Nanobody changes at the surface of a resolvase

The target is a resolvase from Trueperaceae, possibly a single domain of it: MVVGIDPGRNVGVAFVQPDGRLEQALIITLDQLATLNIPLGATLVVGGGTGSESVQAVLRQRRLAFVVLDEHGTSLEASTLYFRDHPPRGLKRLIPKGLWWPPRPLDDYAAYAIALRYLAPNAGTSCG

The starting nanobody, numbered sequentially along its chain, is: QVQLQESGGGLVQAGGSLRLSCATSTHLSSFAAIAWFRQAPGKEREFVAVLHVKVNLTDYANSVKNRFTISRDNAKNTVYLQMNSLKPEDTAVYYCAAAKRFRGYYDEDEFDNWGQGTQVTVSS

Backbone model:
Amino acid sequence: MVVGIDPGRNVGVAFVQPDGRLEQALIITLDQLATLNIPLGATLVVGGGTGSESVQAVLRQRRLAFVVLDEHGTSLEASTLYFRDHPPRGLKRLIPKGLWWPPRPLDDYAAYAIALRYLAPNAGTSCG
Amino acid sequence: QVQLQESGGGLVQAGGSLRLSCATSTHLSSFAAIAWFRQAPGKEREFVAVLHVKVNLTDYANSVKNRFTISRDNAKNTVYLQMNSLKPEDTAVYYCAAAKRFRGYYDEDEFDNWGQGTQVTVSS
């Protein structure tokens, strides 16, 4: 299992199966990350953007290993993944895809995008 | 086939308390989330509370925060909703719902399995 983490003001967390299936997605606080139950043997992947150092500090304090990846462009990927899982219903299906907007922040789907980059062949890594 | 059964509803005076139970036919750890929804007459079903089972986190609708508490008993495969300081506005049919995958969305479409509901009536 891969756990993607989108750092920032709110922390996105995505639990992803090796085949890329999203098991669970959450938006949590940094304090909640300090006590979040993480499956044994999971690979943690943290985005390198704003707030990454605070997330990394929490994970180090918990003695959890992690990989840091570049999160450039994950906001667009998050929107695409969100609407794949939550297609518009009713008359909203008639709106062109370029005009769709999510009803909420997608920090959790950004974390999903980060996890998928780790699973993809060209994943960048750095030790933390 | 997963089955959910609510119990513990009834009539209560405003300011009173009730505890709802949701018994599941499988171990609670098989779910990502178990939630309570409610539906008042003539209104859409609305989110009340969720237990993120695997990660052990809870969340609540703003209207019930600090009055309602969601909890569990793993040995009994049961999730509870403790409802304190009840108001007439809390009158509704309360539904238990479970999701094997949770994709960050408190809409009823996220939940795969539903109970039949239990009536809660709060009189003034």

All structures and effects here come from computation, and none from experiment.

The first mutant changes the binder's Ala32 to Tyr in CDR1, where alanine only grazes target Glu23 and Gln24. Following this change, the target is predicted to be bound better than by the starting design. Tyrosine lies against both residues and hydrogen-bonds to Glu23, so its reach probably outweighs the loss of binder Arg101's bond to target Leu22 and binder Phe102's contact with Gln24. This mutant becomes the baseline, the design on which further changes are made.

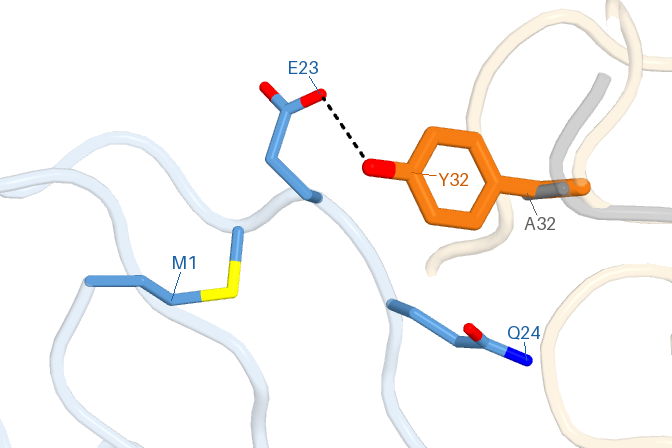
Ala32 to Tyr near target Glu23 and Gln24, with the old side chain gray, the new one orange and target residues blue. In every panel, a dashed line is a polar contact in that particular model; some don't hold up in repeat predictions, and the text doesn't count them.

In CDR3, binder Arg103 rests against target Leu22 and Asp85, with a backbone hydrogen bond to target Tyr109. Changing Arg103 to Leu greatly decreases predicted affinity. No reliable bound arrangement emerges, perhaps because a short, branched hydrocarbon suits the acidic Asp85 poorly.

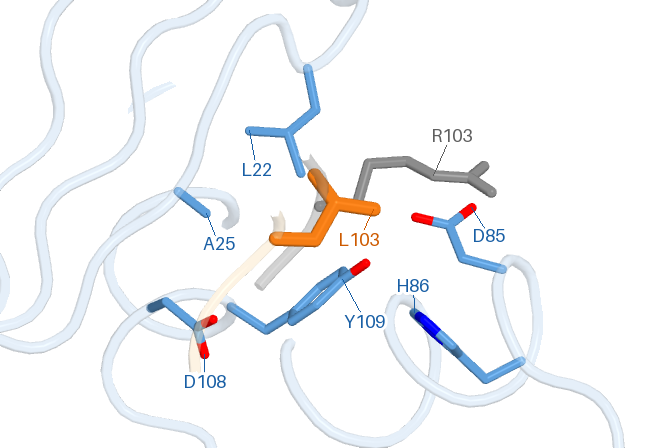
Arg103 to Leu near target Leu22, Asp85 and Tyr109.

The next mutant combines Arg101 to Ser and Glu110 to Leu in CDR3, where the arginine lies against target Glu23 and the glutamate brushes target His86. The binder is now expected to bind less readily. Neither new residue keeps a steady contact. Binder Val55 and Gly104 gain backbone bonds to the target, but Phe102 loses its bond to target Glu23, and Arg103 lets go of target Asp85 and Tyr109. The cost cannot be assigned to either change alone.

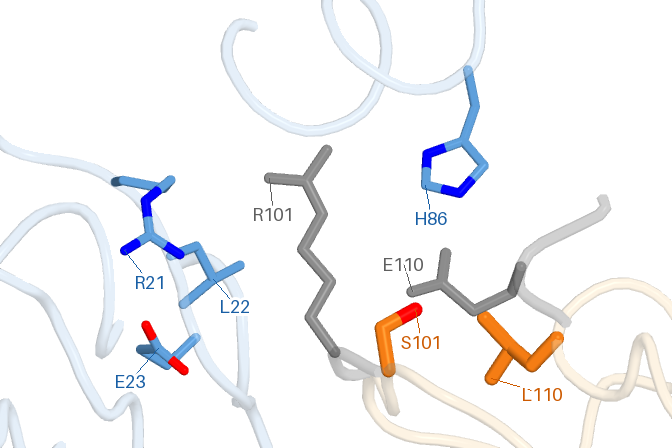
Arg101 to Ser and Glu110 to Leu near target Glu23 and His86.

Gly104 to Thr alters a CDR3 residue whose backbone hydrogen-bonds to the target's Arg104. Modelled engagement of the target wanes. Threonine just skims target Ala25, and the binder shifts, gaining contacts with target Tyr82, His86 and Arg104 while losing backbone bonds to target Glu23, Ala25 and Tyr109. The loop may need glycine's small size or flexibility here.

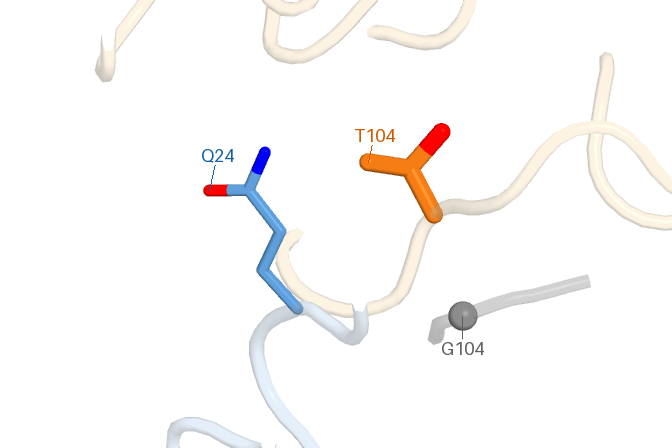
Gly104 to Thr near target Gln24, with the old binder laid onto the new pose.

In CDR2, binder Val55 nestles against target Phe15, Leu26 and Leu36. Following Val55 to Ser, the target is predicted to be bound far worse than by the baseline. The binder finds no dependable placement, probably because a small polar side chain covers this hydrophobic patch poorly.

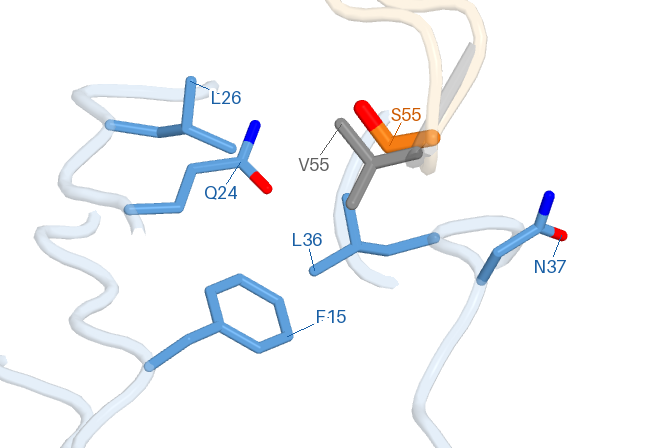
Val55 to Ser near target Phe15, Leu26 and Leu36, with the mutant laid onto the earlier pose.

Arg103 to Lys returns to the binder residue that touches target Leu22, Asp85 and Tyr109. The change decreases computed affinity. Lysine keeps the Leu22 contact but loses the others. Positive charge alone seems insufficient, and arginine's longer reach and flat guanidinium group may matter.

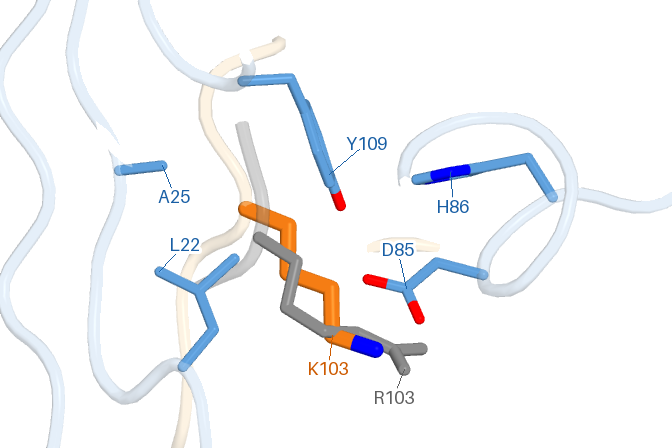
Arg103 to Lys near target Leu22, Asp85 and Tyr109.

Glu110 to Tyr puts an aromatic ring where the binder lightly touches target His86. The binder is now predicted to bind far less readily. Its position on the target becomes uncertain, which the loss of so faint a contact does not explain.

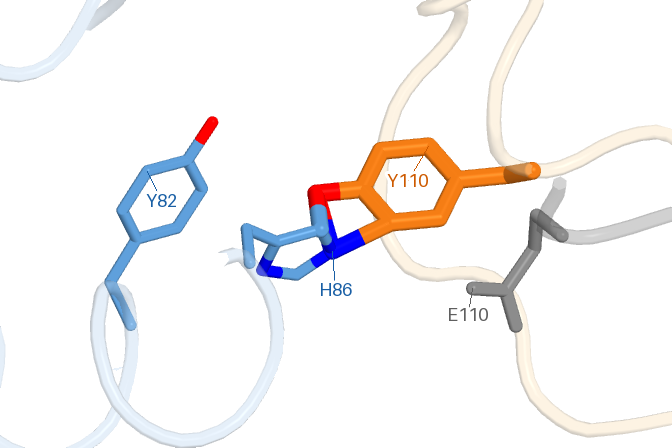
Glu110 to Tyr near target Tyr82 and His86.

Another mutant pairs Tyr105 to Gln with Glu110 to Pro in CDR3, where the tyrosine leans on target His86 and the glutamate grazes it. Predicted engagement falls sharply. No trustworthy complex forms in the model. Proline could distort the loop, but its effect cannot be separated from that of glutamine.

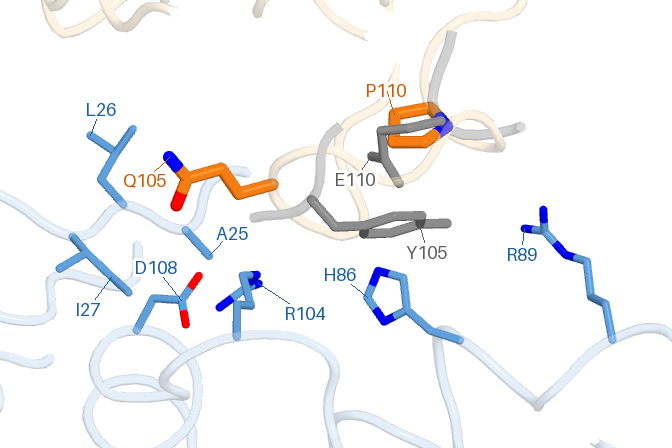
Tyr105 to Gln and Glu110 to Pro near target His86 and Arg89, with the mutant laid onto the earlier pose.

Binder Phe102, in CDR3, pairs its backbone with that of target Glu23 and Ala25, part of a strand. Following Phe102 to Val, the target is expected to be bound far worse than by the baseline. No convincing placement remains. Valine has the same backbone groups, so the aromatic side chain may help hold them in position.

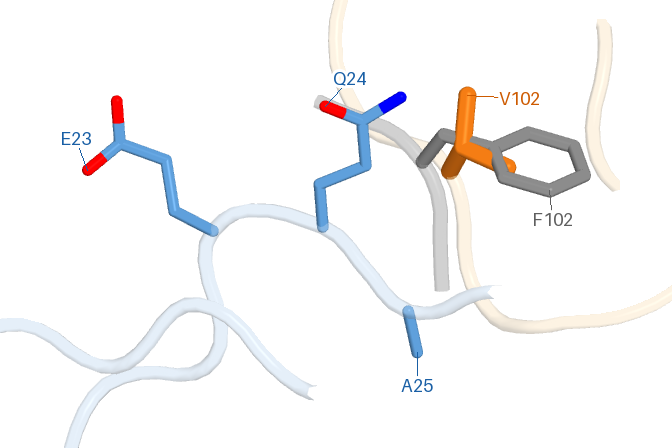
Phe102 to Val near target Glu23, Gln24 and Ala25.

Asp107 to Asn removes the charge from a CDR3 residue that forms a salt bridge with target Arg89. The change leaves predicted affinity about the same. Asparagine makes no lasting contact, suggesting that this bridge contributes little, as is common for charge pairs exposed to water. The baseline keeps Asp107.

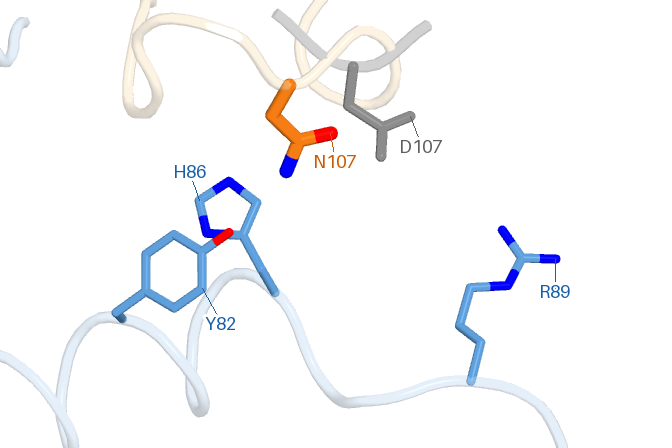
Asp107 to Asn near target His86 and Arg89.

Phe102 to Ile and Arg103 to Trp together alter the binder's backbone partner for target Glu23 and Ala25 and its neighbour, which touches target Leu22, Asp85 and Tyr109. The binder is now computed to bind less readily. Isoleucine meets target Gln24 and tryptophan meets target Leu22 and His86, while binder Val55 and Tyr105 gain contacts with target Asn37 and Ile27, respectively. These probably fail to repay the backbone bonds lost at the changed positions, though neither change is isolated.

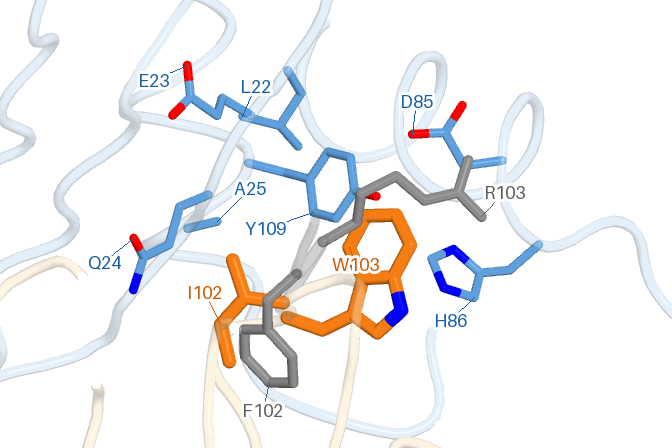
Phe102 to Ile and Arg103 to Trp near target Leu22, Gln24 and His86.

The next mutant makes Tyr105 to His and Asp109 to Gln in CDR3, where the tyrosine rests on target His86 and the aspartate forms a salt bridge with target Arg89. Predicted engagement intensifies greatly. Histidine lies against target Tyr82 and His86 and hydrogen-bonds to Tyr82, while glutamine only brushes Arg89. Binder Arg103 gains a backbone bond to target His86, and binder Tyr32 loses its bond to target Glu23. A closer polar fit around Tyr82 and His86 is a plausible cause, but the credit belongs to the pair. Both changes enter the baseline.

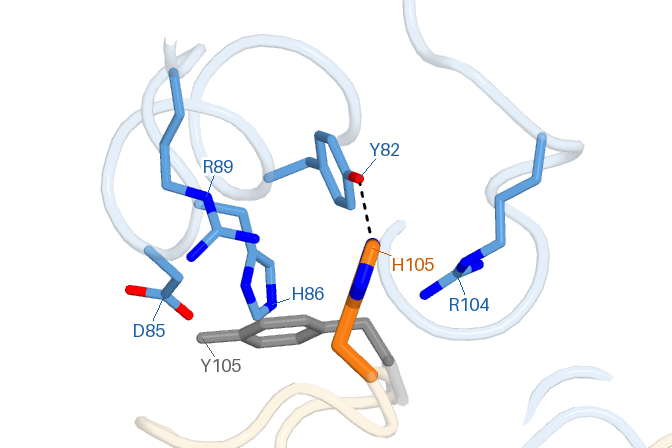
Tyr105 to His near target Tyr82 and His86.

Leu57 to Phe enlarges a CDR2 residue that sits against target Gln32 and Leu36. Following this change, the target is predicted to be bound far worse than by the baseline. Phenylalanine keeps only the Gln32 contact, and although binder Tyr32 regains its bond to target Glu23, binder Arg103 loses its bond to target His86. The rigid ring probably fits this spot less well than leucine.

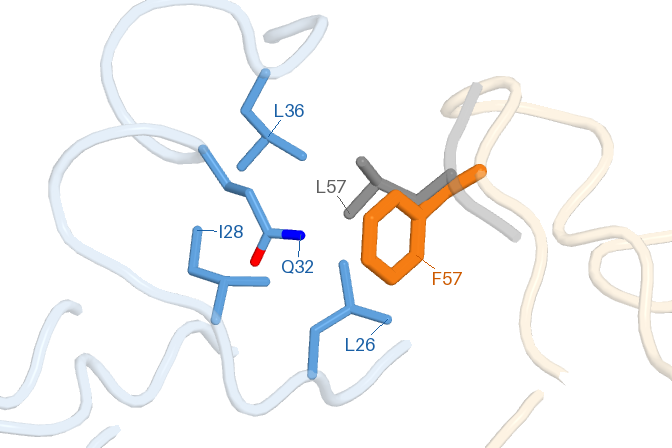
Leu57 to Phe near target Gln32 and Leu36.

Glu110 to Gly removes the binder side chain that skims target His86. The change greatly decreases modelled affinity. The binder has no well-defined placement, and since glycine adds no bulk, crowding cannot be the common explanation at this position.

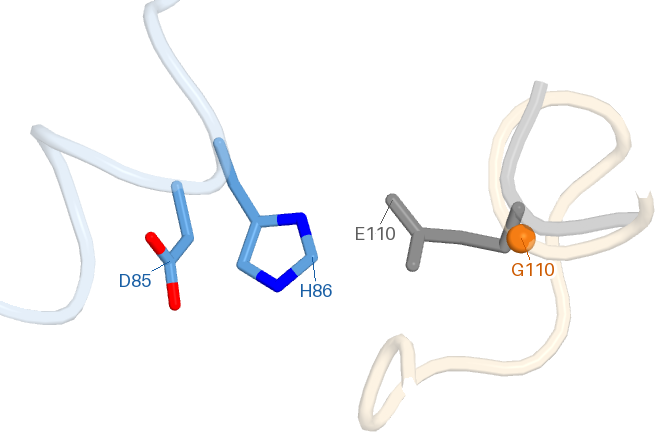
Glu110 to Gly near target Asp85 and His86, with the mutant laid onto the earlier pose.

Lys100 to Ser is then combined with Glu110 to Gly, at CDR3 positions that lightly touch target Glu23 and His86, respectively. The binder is expected to bind far less readily than the baseline. Again no reliable complex emerges. Gly110 alone does as much, so we learn only that Ser100 does not rescue it.

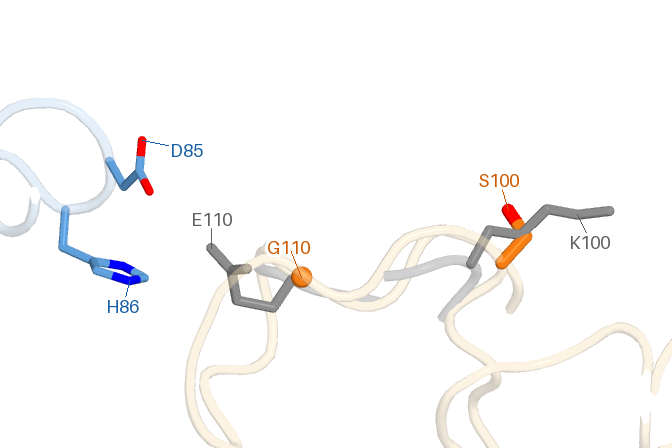
Lys100 to Ser and Glu110 to Gly, shown with target Asp85 and His86 and the mutant laid onto the earlier pose.

Glu110 to Arg reverses the binder's charge at the edge of target His86. Computed engagement wanes steeply. The binding arrangement is again uncertain. Every replacement so far removes the negative charge, so glutamate may contribute electrostatically or support the shape of CDR3, although its contacts do not settle the matter.

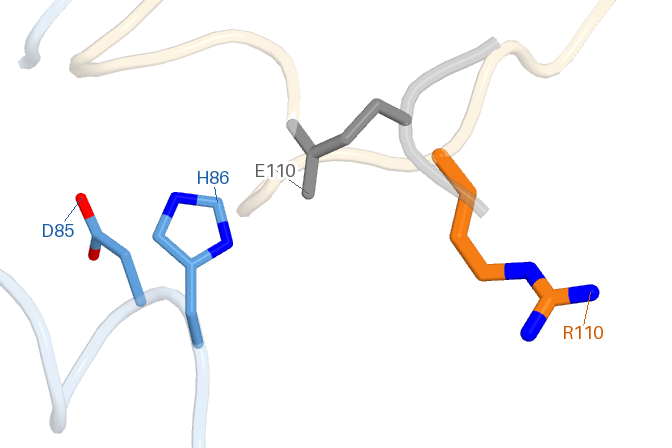
Glu110 to Arg near target Asp85 and His86.

Gly104 to Leu adds a hydrophobic side chain where the binder's backbone bonds to target Arg104. Following this change, the target is predicted to be bound far worse than by the baseline. No credible placement is found. Together with the threonine mutant, this suggests that the loop has little room for a side chain here or needs a bend that favors glycine.

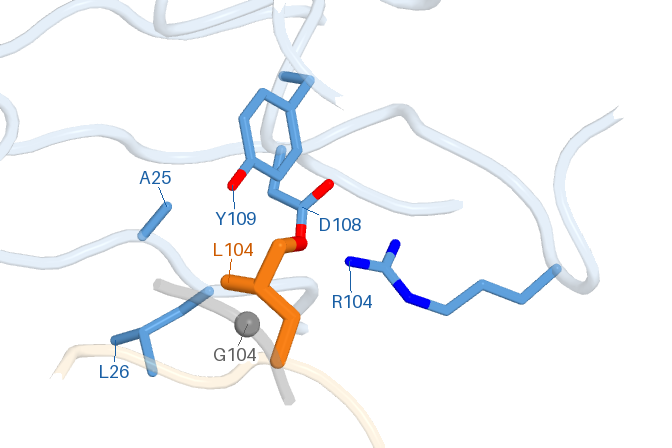
Gly104 to Leu near target Ala25, Arg104 and Tyr109.

His105 to Asn alters the binder residue that touches target Tyr82 and His86 and hydrogen-bonds to Tyr82. The change increases predicted affinity. Asparagine stays against His86 and hydrogen-bonds to target Tyr82, His86 and Arg104, although binder Gly104 loses its backbone bond to target Arg104. A compact amide, able to both donate and accept hydrogen bonds, seems well matched to this polar cluster. This mutant becomes the baseline.

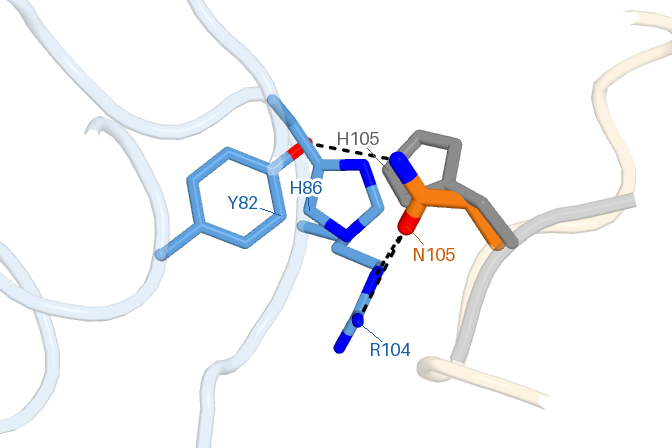
His105 to Asn near target Tyr82, His86 and Arg104.

The best design overall carries Ala32 to Tyr, Tyr105 to Asn and Asp109 to Gln, and is predicted to bind far better than the starting nanobody, with a confidently modelled interface: QVQLQESGGGLVQAGGSLRLSCATSTHLSSFYAIAWFRQAPGKEREFVAVLHVKVNLTDYANSVKNRFTISRDNAKNTVYLQMNSLKPEDTAVYYCAAAKRFRGNYDEQEFDNWGQGTQVTVSS

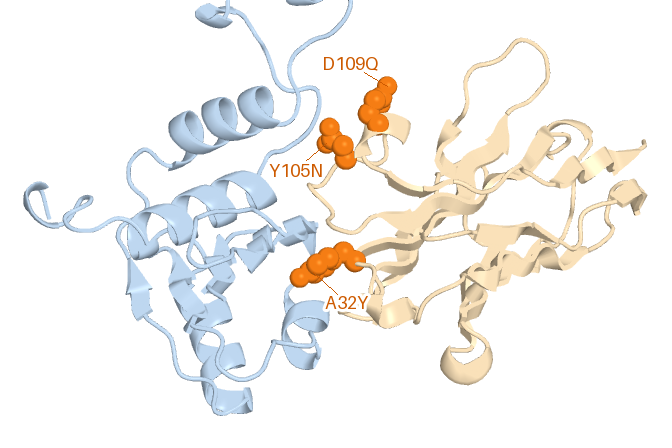
The whole final complex, with the target pale blue, the binder pale orange and side chains that differ from the start as orange spheres.

Against this target, the predictions favor modestly sized aliphatic side chains in CDR2, with Val55 on target Phe15 and Leu36 and Leu57 on target Gln32 and Leu36. They favor a large aromatic at binder position 32 to reach target Glu23 and Gln24. In CDR3, they favor Phe102, whose backbone pairs with the target strand at Glu23 and Ala25, then Arg103 spanning target Leu22 and Asp85, glycine at 104, and a compact hydrogen-bonding side chain at 105, with asparagine the best tried, facing target Tyr82, His86 and Arg104.

Salt bridges to target Arg89 appear dispensable, whereas binder Glu110 is worth keeping despite its slight contact. The predictions argue against a small polar residue at binder position 55, an aromatic ring at 57, branched aliphatic residues at 102, substitutes for arginine at 103 and added bulk at 104.